# Side-chain replacements in a minibinder against PilT

The target is the bacterial twitching motility protein PilT.

Target sequence: MTSVLAPRYVLDTSLFTQAKRSYYAFDIARSFWQHLVKYANQGIIISIDKVYDEIERGKDDLYDWAKKNLPPQFFCDTDNSSDVLKNYQQLIGWSSSNTQFTINAKTEFAQYDEADAWIVAFALSNRLSVVSQEIFNENIKRKILIPNVCQEFNVRHIDTFTLLRECGFSM

Starting binder sequence: QEDFFERILERFPERIRGSGDEEGEEMVEKFVKHFERFLERARNKKNPLLEEILKVVLIMRLNAFLNQ

Folding the sequences together gives this model.
């Protein structure tokens, strides 16, 4: 097992779903998926149960791939950690009192089975960088975006390209 | 039957029905039903900390909705 010298990363659903969409566009995407499995087996990347639940609801070849290829411990439990639960409550409290976002955006963010708040709470609790394809938008109102939450709570947020570069994958 | 659910059922419809906002009432009802399902799951899995946090989240969202 290669020594981990960089921060651990927690992966959002958008990384998987964007890559699947790009996979249909490019045959060479197979190397991406193989490296993802490699990094997961090394323990440098992980995800959470709420992301797995979102992937499972898709009931497609991404779900089948994840089930077959990712190690069993890759999707971490969020329901049984007091630190994660405390941080989750704090994030929902922040979103509920925030005046930038619409009531619909806040309501969606607070859904128990919506992974976004859980992934940032998990990253806070475990000092991880969040990986997603969402793009920071200072002025957004209609959706509470992962990079906006990350900025508020001083959690590092990167995209898939940056993750791969940091893990030593060459374009 | 939890006292928490009874408090919500008694207090919340009074405040919403007075508003005349039919769309807001529907959104709140769906949100409450959503949380009832996951509170029951947390209870069945004997996870009282999760159950407590979900109750706090529900109350926070309902209060924020009423003050919107």
């Amino acid at each position: 097992m290669t020594s981990v010298l960089a921060p651990r990363y927690v992966l959002d659903t958008s990384l998987f779903t964007q890559a699947k969409r790009s996979y249909y566009a490019f045959d060479i995407a197979r190397s991406f998926w193989q490296h993802l499995v490699k990094y997961a087996n090394q323990g440098i990347i992980i995800s959470i149960d709420k992301v797995y639940d979102e992937i499972e609801r898709g009931k497609d070849d991404l779900y089948d791939w994840a089930k077959k290829n990712l190690p069993p411990q890759f999707f971490c439990d969020t329901d049984n950690s007091s630190d994660v639960l405390k941080n989750y409550q704090q994030l929902i409290g922040w979103s509920s009192s925030n005046t930038q976002f619409t009531i619909n955006a806040k309501t969606e963010f607070a859904q128990y089975d919506e992974a976004d708040a859980w992934i940032v709470a998990f990253a806070l609790s475990n000092r991880l960088s969040v990986v997603s394809q969402e793009i920071f938008n200072e002025n957004i109102k209609r959706k509470i975006l992962i990079p906006n939450v990350c900025q508020e709570f001083n959690v590092r947020h990167i995209d898939t390209f940056t993750l791969l570069r940091e893990c030593g994958f060459s374009m | 039957q939890e006292d928490f659910f009874e408090r919500i059922l008694e207090r919340f419809p009074e405040r919403i029905r007075g508003s005349g906002d039919e769309e807001g009432e529907e959104m709140v009802e769906k949100f409450v039903k959503h949380f009832e399902r996951f509170l029951e799951r947390a209870r069945n899995k004997k996870n009282p900390l999760l159950e407590e946090i979900l109750k706090v989240v529900l109350i926070m969202r309902l209060n924020a909705f009423l003050n919107q």

All structures here are predicted, and each effect reflects a computed interface score rather than a measurement.

## The faces of helices 2 and 3

The first variant carries I53->D in binder helix 3, where the isoleucine rests against target Q89. It is far inferior to the starting design by the score. No reliable binding arrangement emerges, probably because a charged carboxylate is costly to bury beside target L85 and Y88.

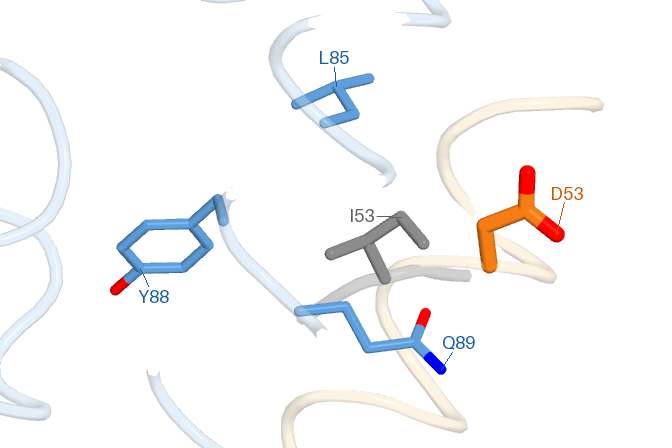
I53->D laid onto the earlier design's pose near target L85, Y88 and Q89, with the old side chain gray, the new one orange and target residues blue. The close-ups each come from a single predicted structure, whose polar contacts are dashed; only those that persist from model to model count as bonds in the text.

F38->V shrinks a helix 2 side chain that lies against target loop residues Y112 and D113. The replacement is predicted to weaken binding. Valine only grazes Y112, and binder H34 loses its hydrogen bonds to target Q111 and the Y112 backbone, along with its packing against Q111. The large ring may therefore both cover the loop and keep its neighbor in position.

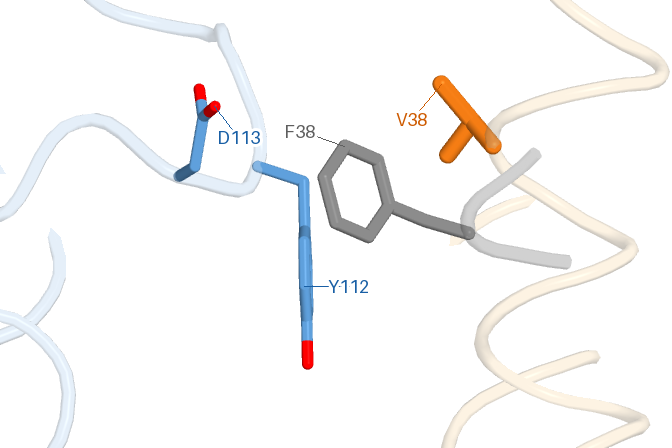
F38->V beside target Y112 and D113.

The next variant pairs L50->D in helix 3 with Q68->R at the binder's C-terminus. L50 contacts target D79 and L85, while Q68 contacts target I103. A large predicted loss follows, and the model cannot place the binder with confidence. An aspartate next to target D79 could bring charge repulsion and remove nonpolar contact, although neither replacement is tested alone.

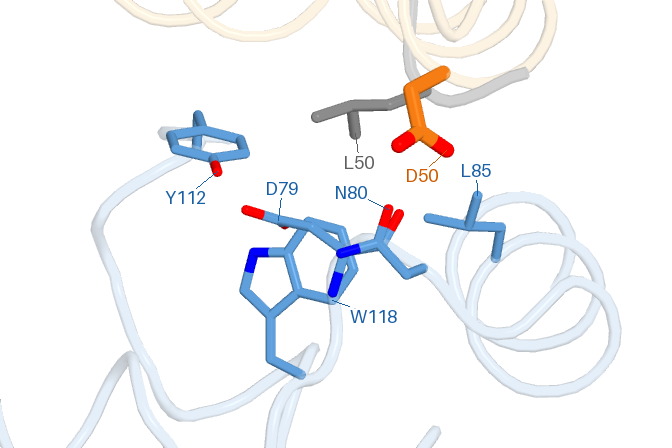
L50->D laid onto the earlier design's pose, with target D79, N80, L85, Y112 and W118.

A64->T enlarges a helix 3 residue that only brushes target S96. By the score, this variant is inferior. Threonine makes fuller contact with S96, so the contacts do not explain the loss, though its branched side chain generally suits a helix less well than alanine.

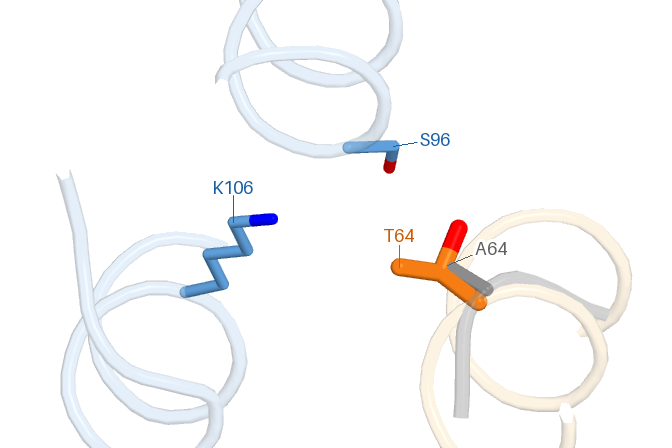
A64->T near target S96 and K106.

I53->V and V56->T together alter two helix 3 residues that both lean on target Q89. The pair is predicted to strengthen binding, and this variant becomes the running best. V53 now meets target L85, while T56 stays against Q89. A smaller nonpolar residue may fit position 53 more comfortably, and a hydroxyl may suit the glutamine's polar surroundings, but the two contributions cannot be separated.

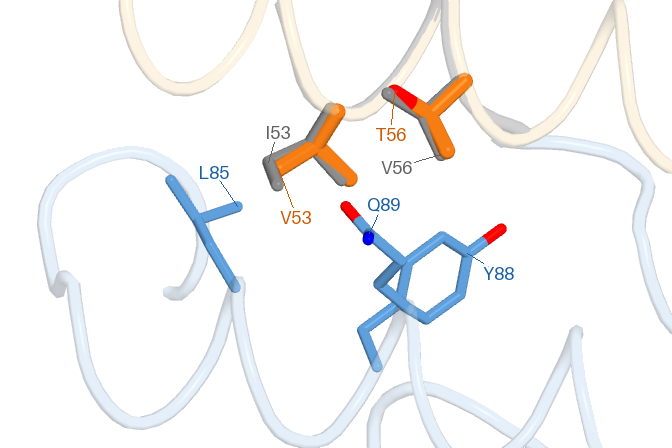
I53->V and V56->T beside target L85, Y88 and Q89.

## The loop before helix 3

On this new background, N47->L replaces an asparagine that forms hydrogen bonds with target N80 and the backbone of target D79. Predicted binding is essentially unchanged, so the asparagine stays. Leucine lies against N80 without those bonds, suggesting that they add little over simple contact at a site where water may compete for them.

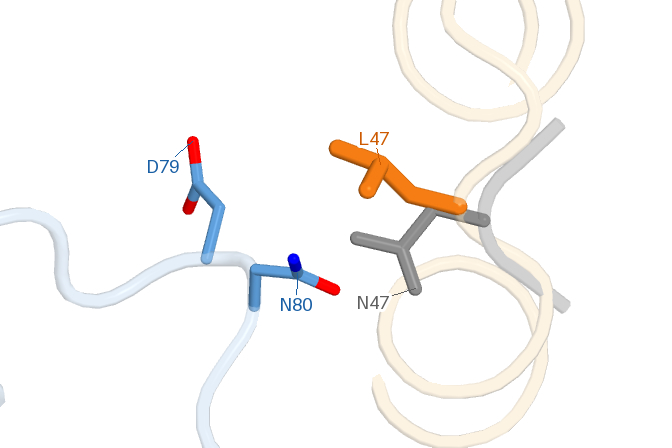
N47->L beside target D79 and N80.

## Helix 1 and the neighboring helix 2

P13->I changes a helix 1 residue that has no persistent contact with the target. The variant is superior by the score and becomes the running best, carrying V53 and T56 with it. Isoleucine also stays clear of the target, so any benefit is presumably indirect. Proline lacks a backbone amide hydrogen, and replacing it may steady the helix or improve the binder's internal packing.

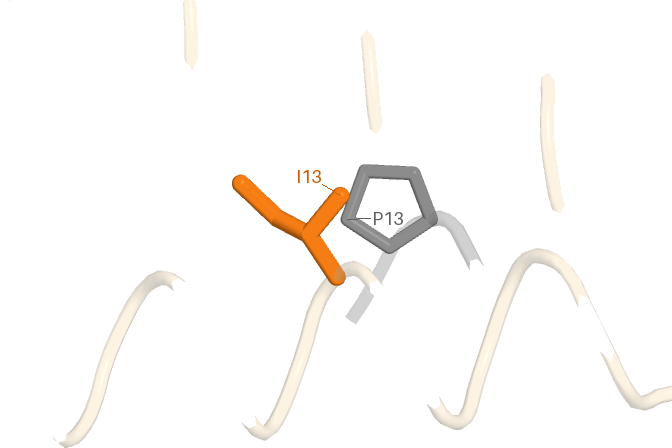
P13->I, with no target residue close enough to be drawn.

E10->Q removes a negative charge from another helix 1 position away from the interface. The score shows no appreciable difference, and E10 is retained. Glutamine likewise makes no lasting target contact, which probably explains why the charge matters little.

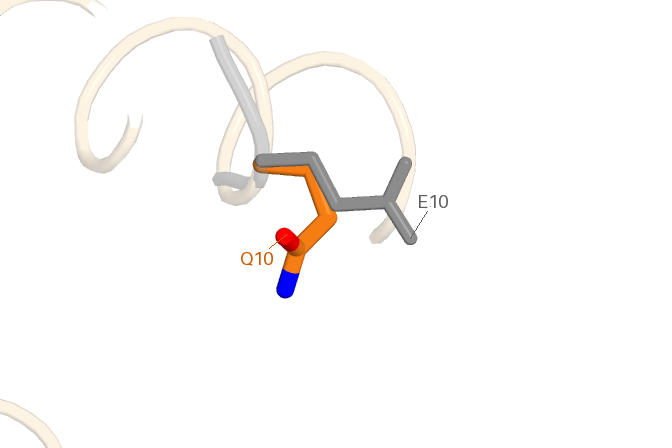
E10->Q, with no target residue within drawing range.

In helix 2, F35->H replaces a ring that sits against target A110. This variant is about level with the running best and is not adopted. Histidine forms a hydrogen bond to the A110 backbone and contacts target Q111 and Y112, while binder H34 gains a hydrogen bond to target D113. The cost of stripping water from these polar groups may offset the new interactions.

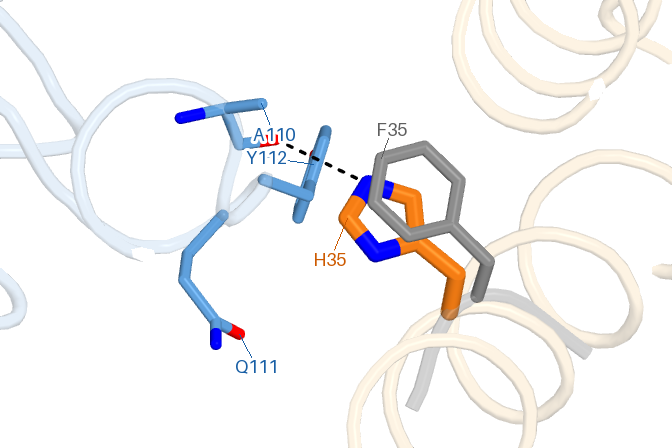
F35->H near target A110, Q111 and Y112.

E14->A shortens a helix 1 side chain with no regular partner on the target. Neither a predicted gain nor a loss results, and E14 remains. Alanine is also out of contact, and its preference for helices brings no evident benefit here.

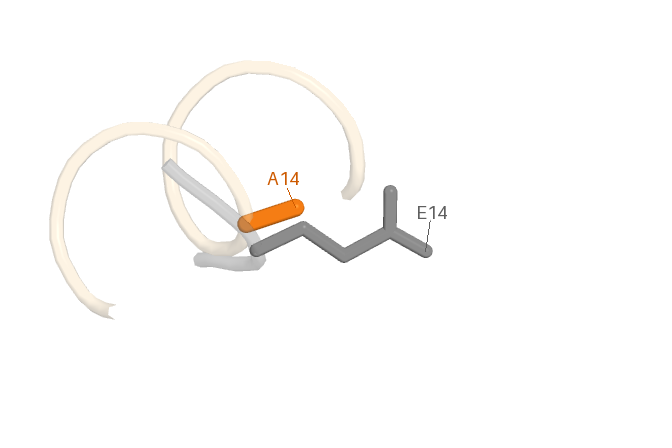
E14->A, with no target residue near enough to show.

## Helix 3, its preceding loop and helix 2

M60->L alters a helix 3 residue that extends across target Q89, I92 and G93. Binding is predicted to stay about the same, and methionine is kept. Leucine retains only a glancing contact with G93, which suggests that methionine's longer reach is not essential.

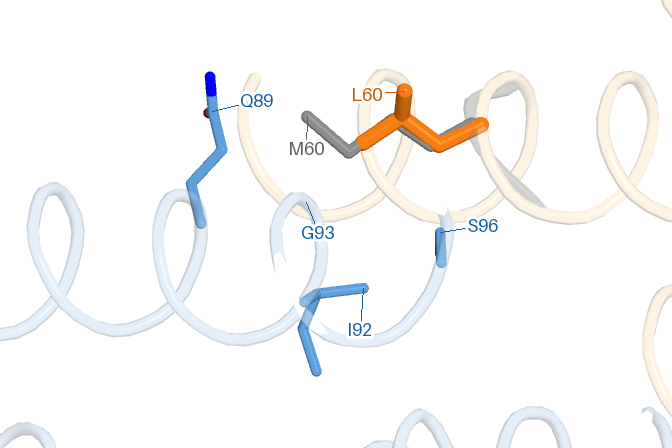
M60->L near target Q89, I92, G93 and S96.

P48->K and L49->V come together at the start of helix 3. In the running best, P48 has no stable target contact and L49 only skims target S82 and L85. The variant is comparable by the score, and neither replacement is carried forward. K48 stays off the target, while V49 settles against L85. Proline is well tolerated in a helix's first turn, so there may be little to gain from removing this one.

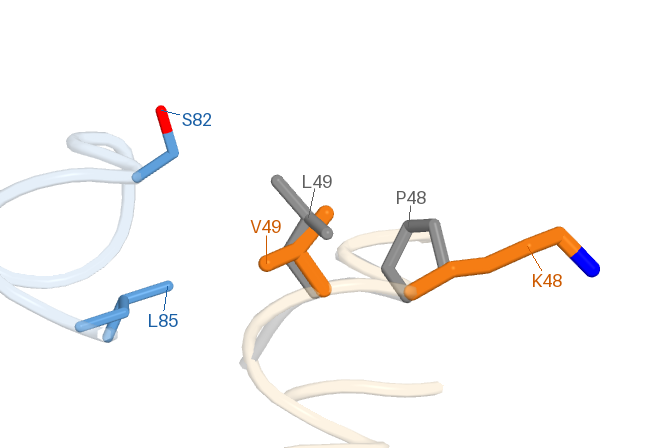
P48->K and L49->V near target S82 and L85.

F38->Y adds a hydroxyl to the ring contacting target Y112 and D113, and M60->N accompanies it at the position spanning target Q89, I92 and G93. Together they give a predicted loss. Y38 keeps only the Y112 contact, and N60 no longer engages the target consistently. Either the hydroxyl near an acidic residue or the short polar amide in place of nonpolar bulk could be responsible.

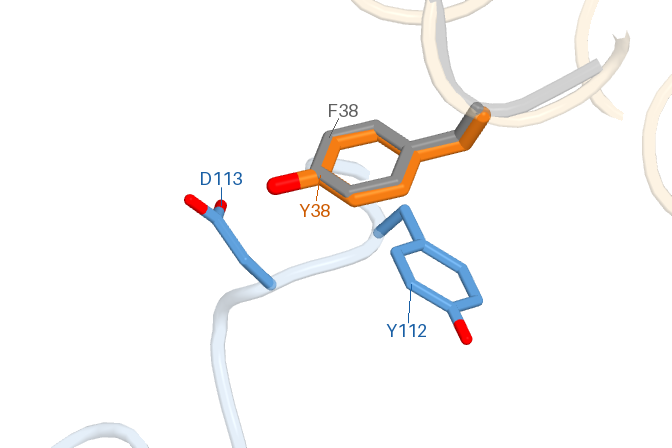
F38->Y beside target Y112 and D113.

N47->L returns, now with I13 present, again removing the asparagine bonded to target N80 and the D79 backbone. The score is effectively unmoved, and N47 is kept. Leucine once more rests on N80, supporting the inference that this loop position accepts either kind of contact.

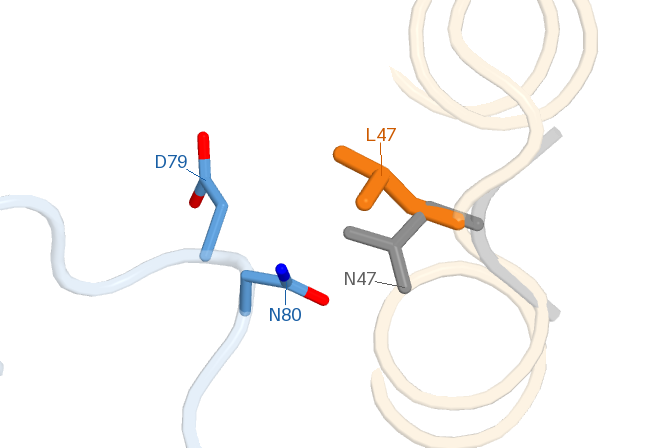
N47->L with target D79 and N80.

M27->Q and F31->A replace two nonpolar residues on helix 2. M27 contacts target I103, N104 and T107, and F31 contacts target T107, A110 and Q111. The pair has little effect on predicted binding and is not retained. Q27 forms a hydrogen bond with N104, whereas A31 loses steady contact with the target. The new bond may compensate for the lost packing, or this patch may contribute less than its size suggests.

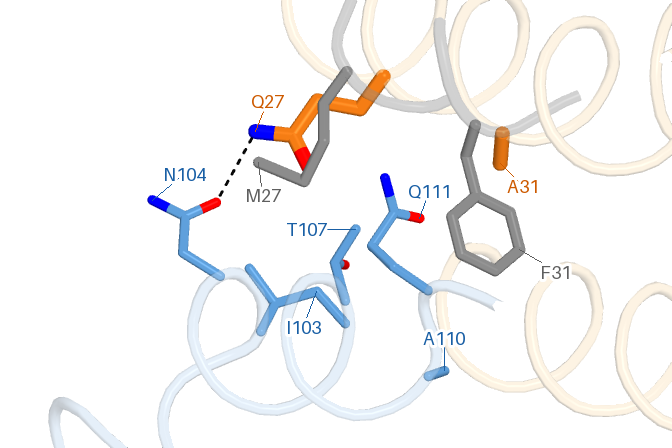
M27->Q and F31->A near target I103, N104, T107, A110 and Q111.

V57->R changes a residue in the middle of helix 3 that is seated against target I92. The result is a large predicted loss, with no dependable model of the complex. A long, charged arginine probably cannot fit into a nonpolar site that accommodates a compact valine.

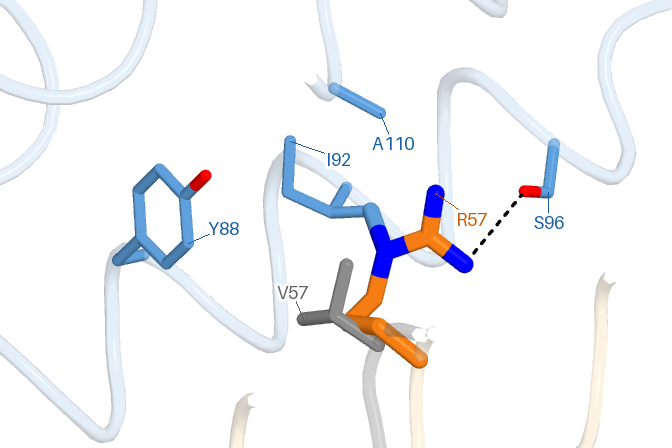
V57->R laid onto the earlier design's pose, with target Y88, I92, S96 and A110.

## What the predictions favor

The best design overall carries P13->I, I53->V and V56->T. It is superior to the starting design by the score, and its interface is modelled with confidence.

Final binder sequence: QEDFFERILERFIERIRGSGDEEGEEMVEKFVKHFERFLERARNKKNPLLEEVLKTVLIMRLNAFLNQ

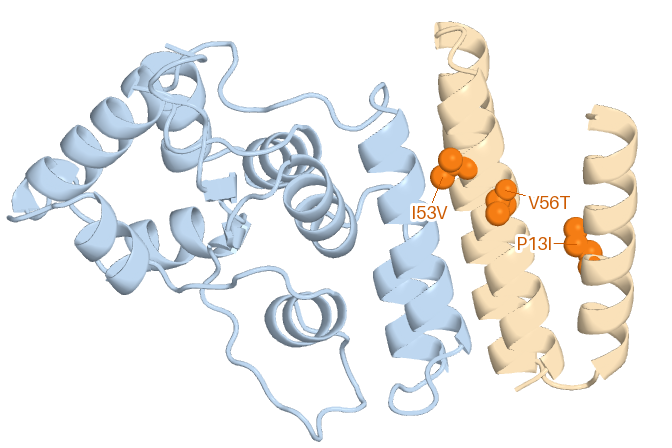
The whole final complex, with the target pale blue, the binder pale orange and side chains that differ from the start as orange spheres.

The predictions favor compact nonpolar residues on helix 3, with valine at binder positions 53 and 57 facing the target helix that bears L85 and I92. Threonine suits position 56, beside target Q89, when paired with V53. Alanine is preferred to threonine at 64, and on helix 2 phenylalanine is preferred to valine at 38, against target Y112. Away from the interface, isoleucine is favored over proline at 13.

Binder H34, L54, R61 and F65 also make modelled contacts, with H34 and R61 supplying hydrogen bonds, but no variant replaces them. Positions 35, 47 and 60 tolerate histidine, leucine and leucine respectively, and the tested pairs at 27 and 31 and at 48 and 49 are also accepted. The main thing to avoid is charge on the contact face of helix 3, at 53, at 57 and probably at 50, where leucine meets target D79 and Y112.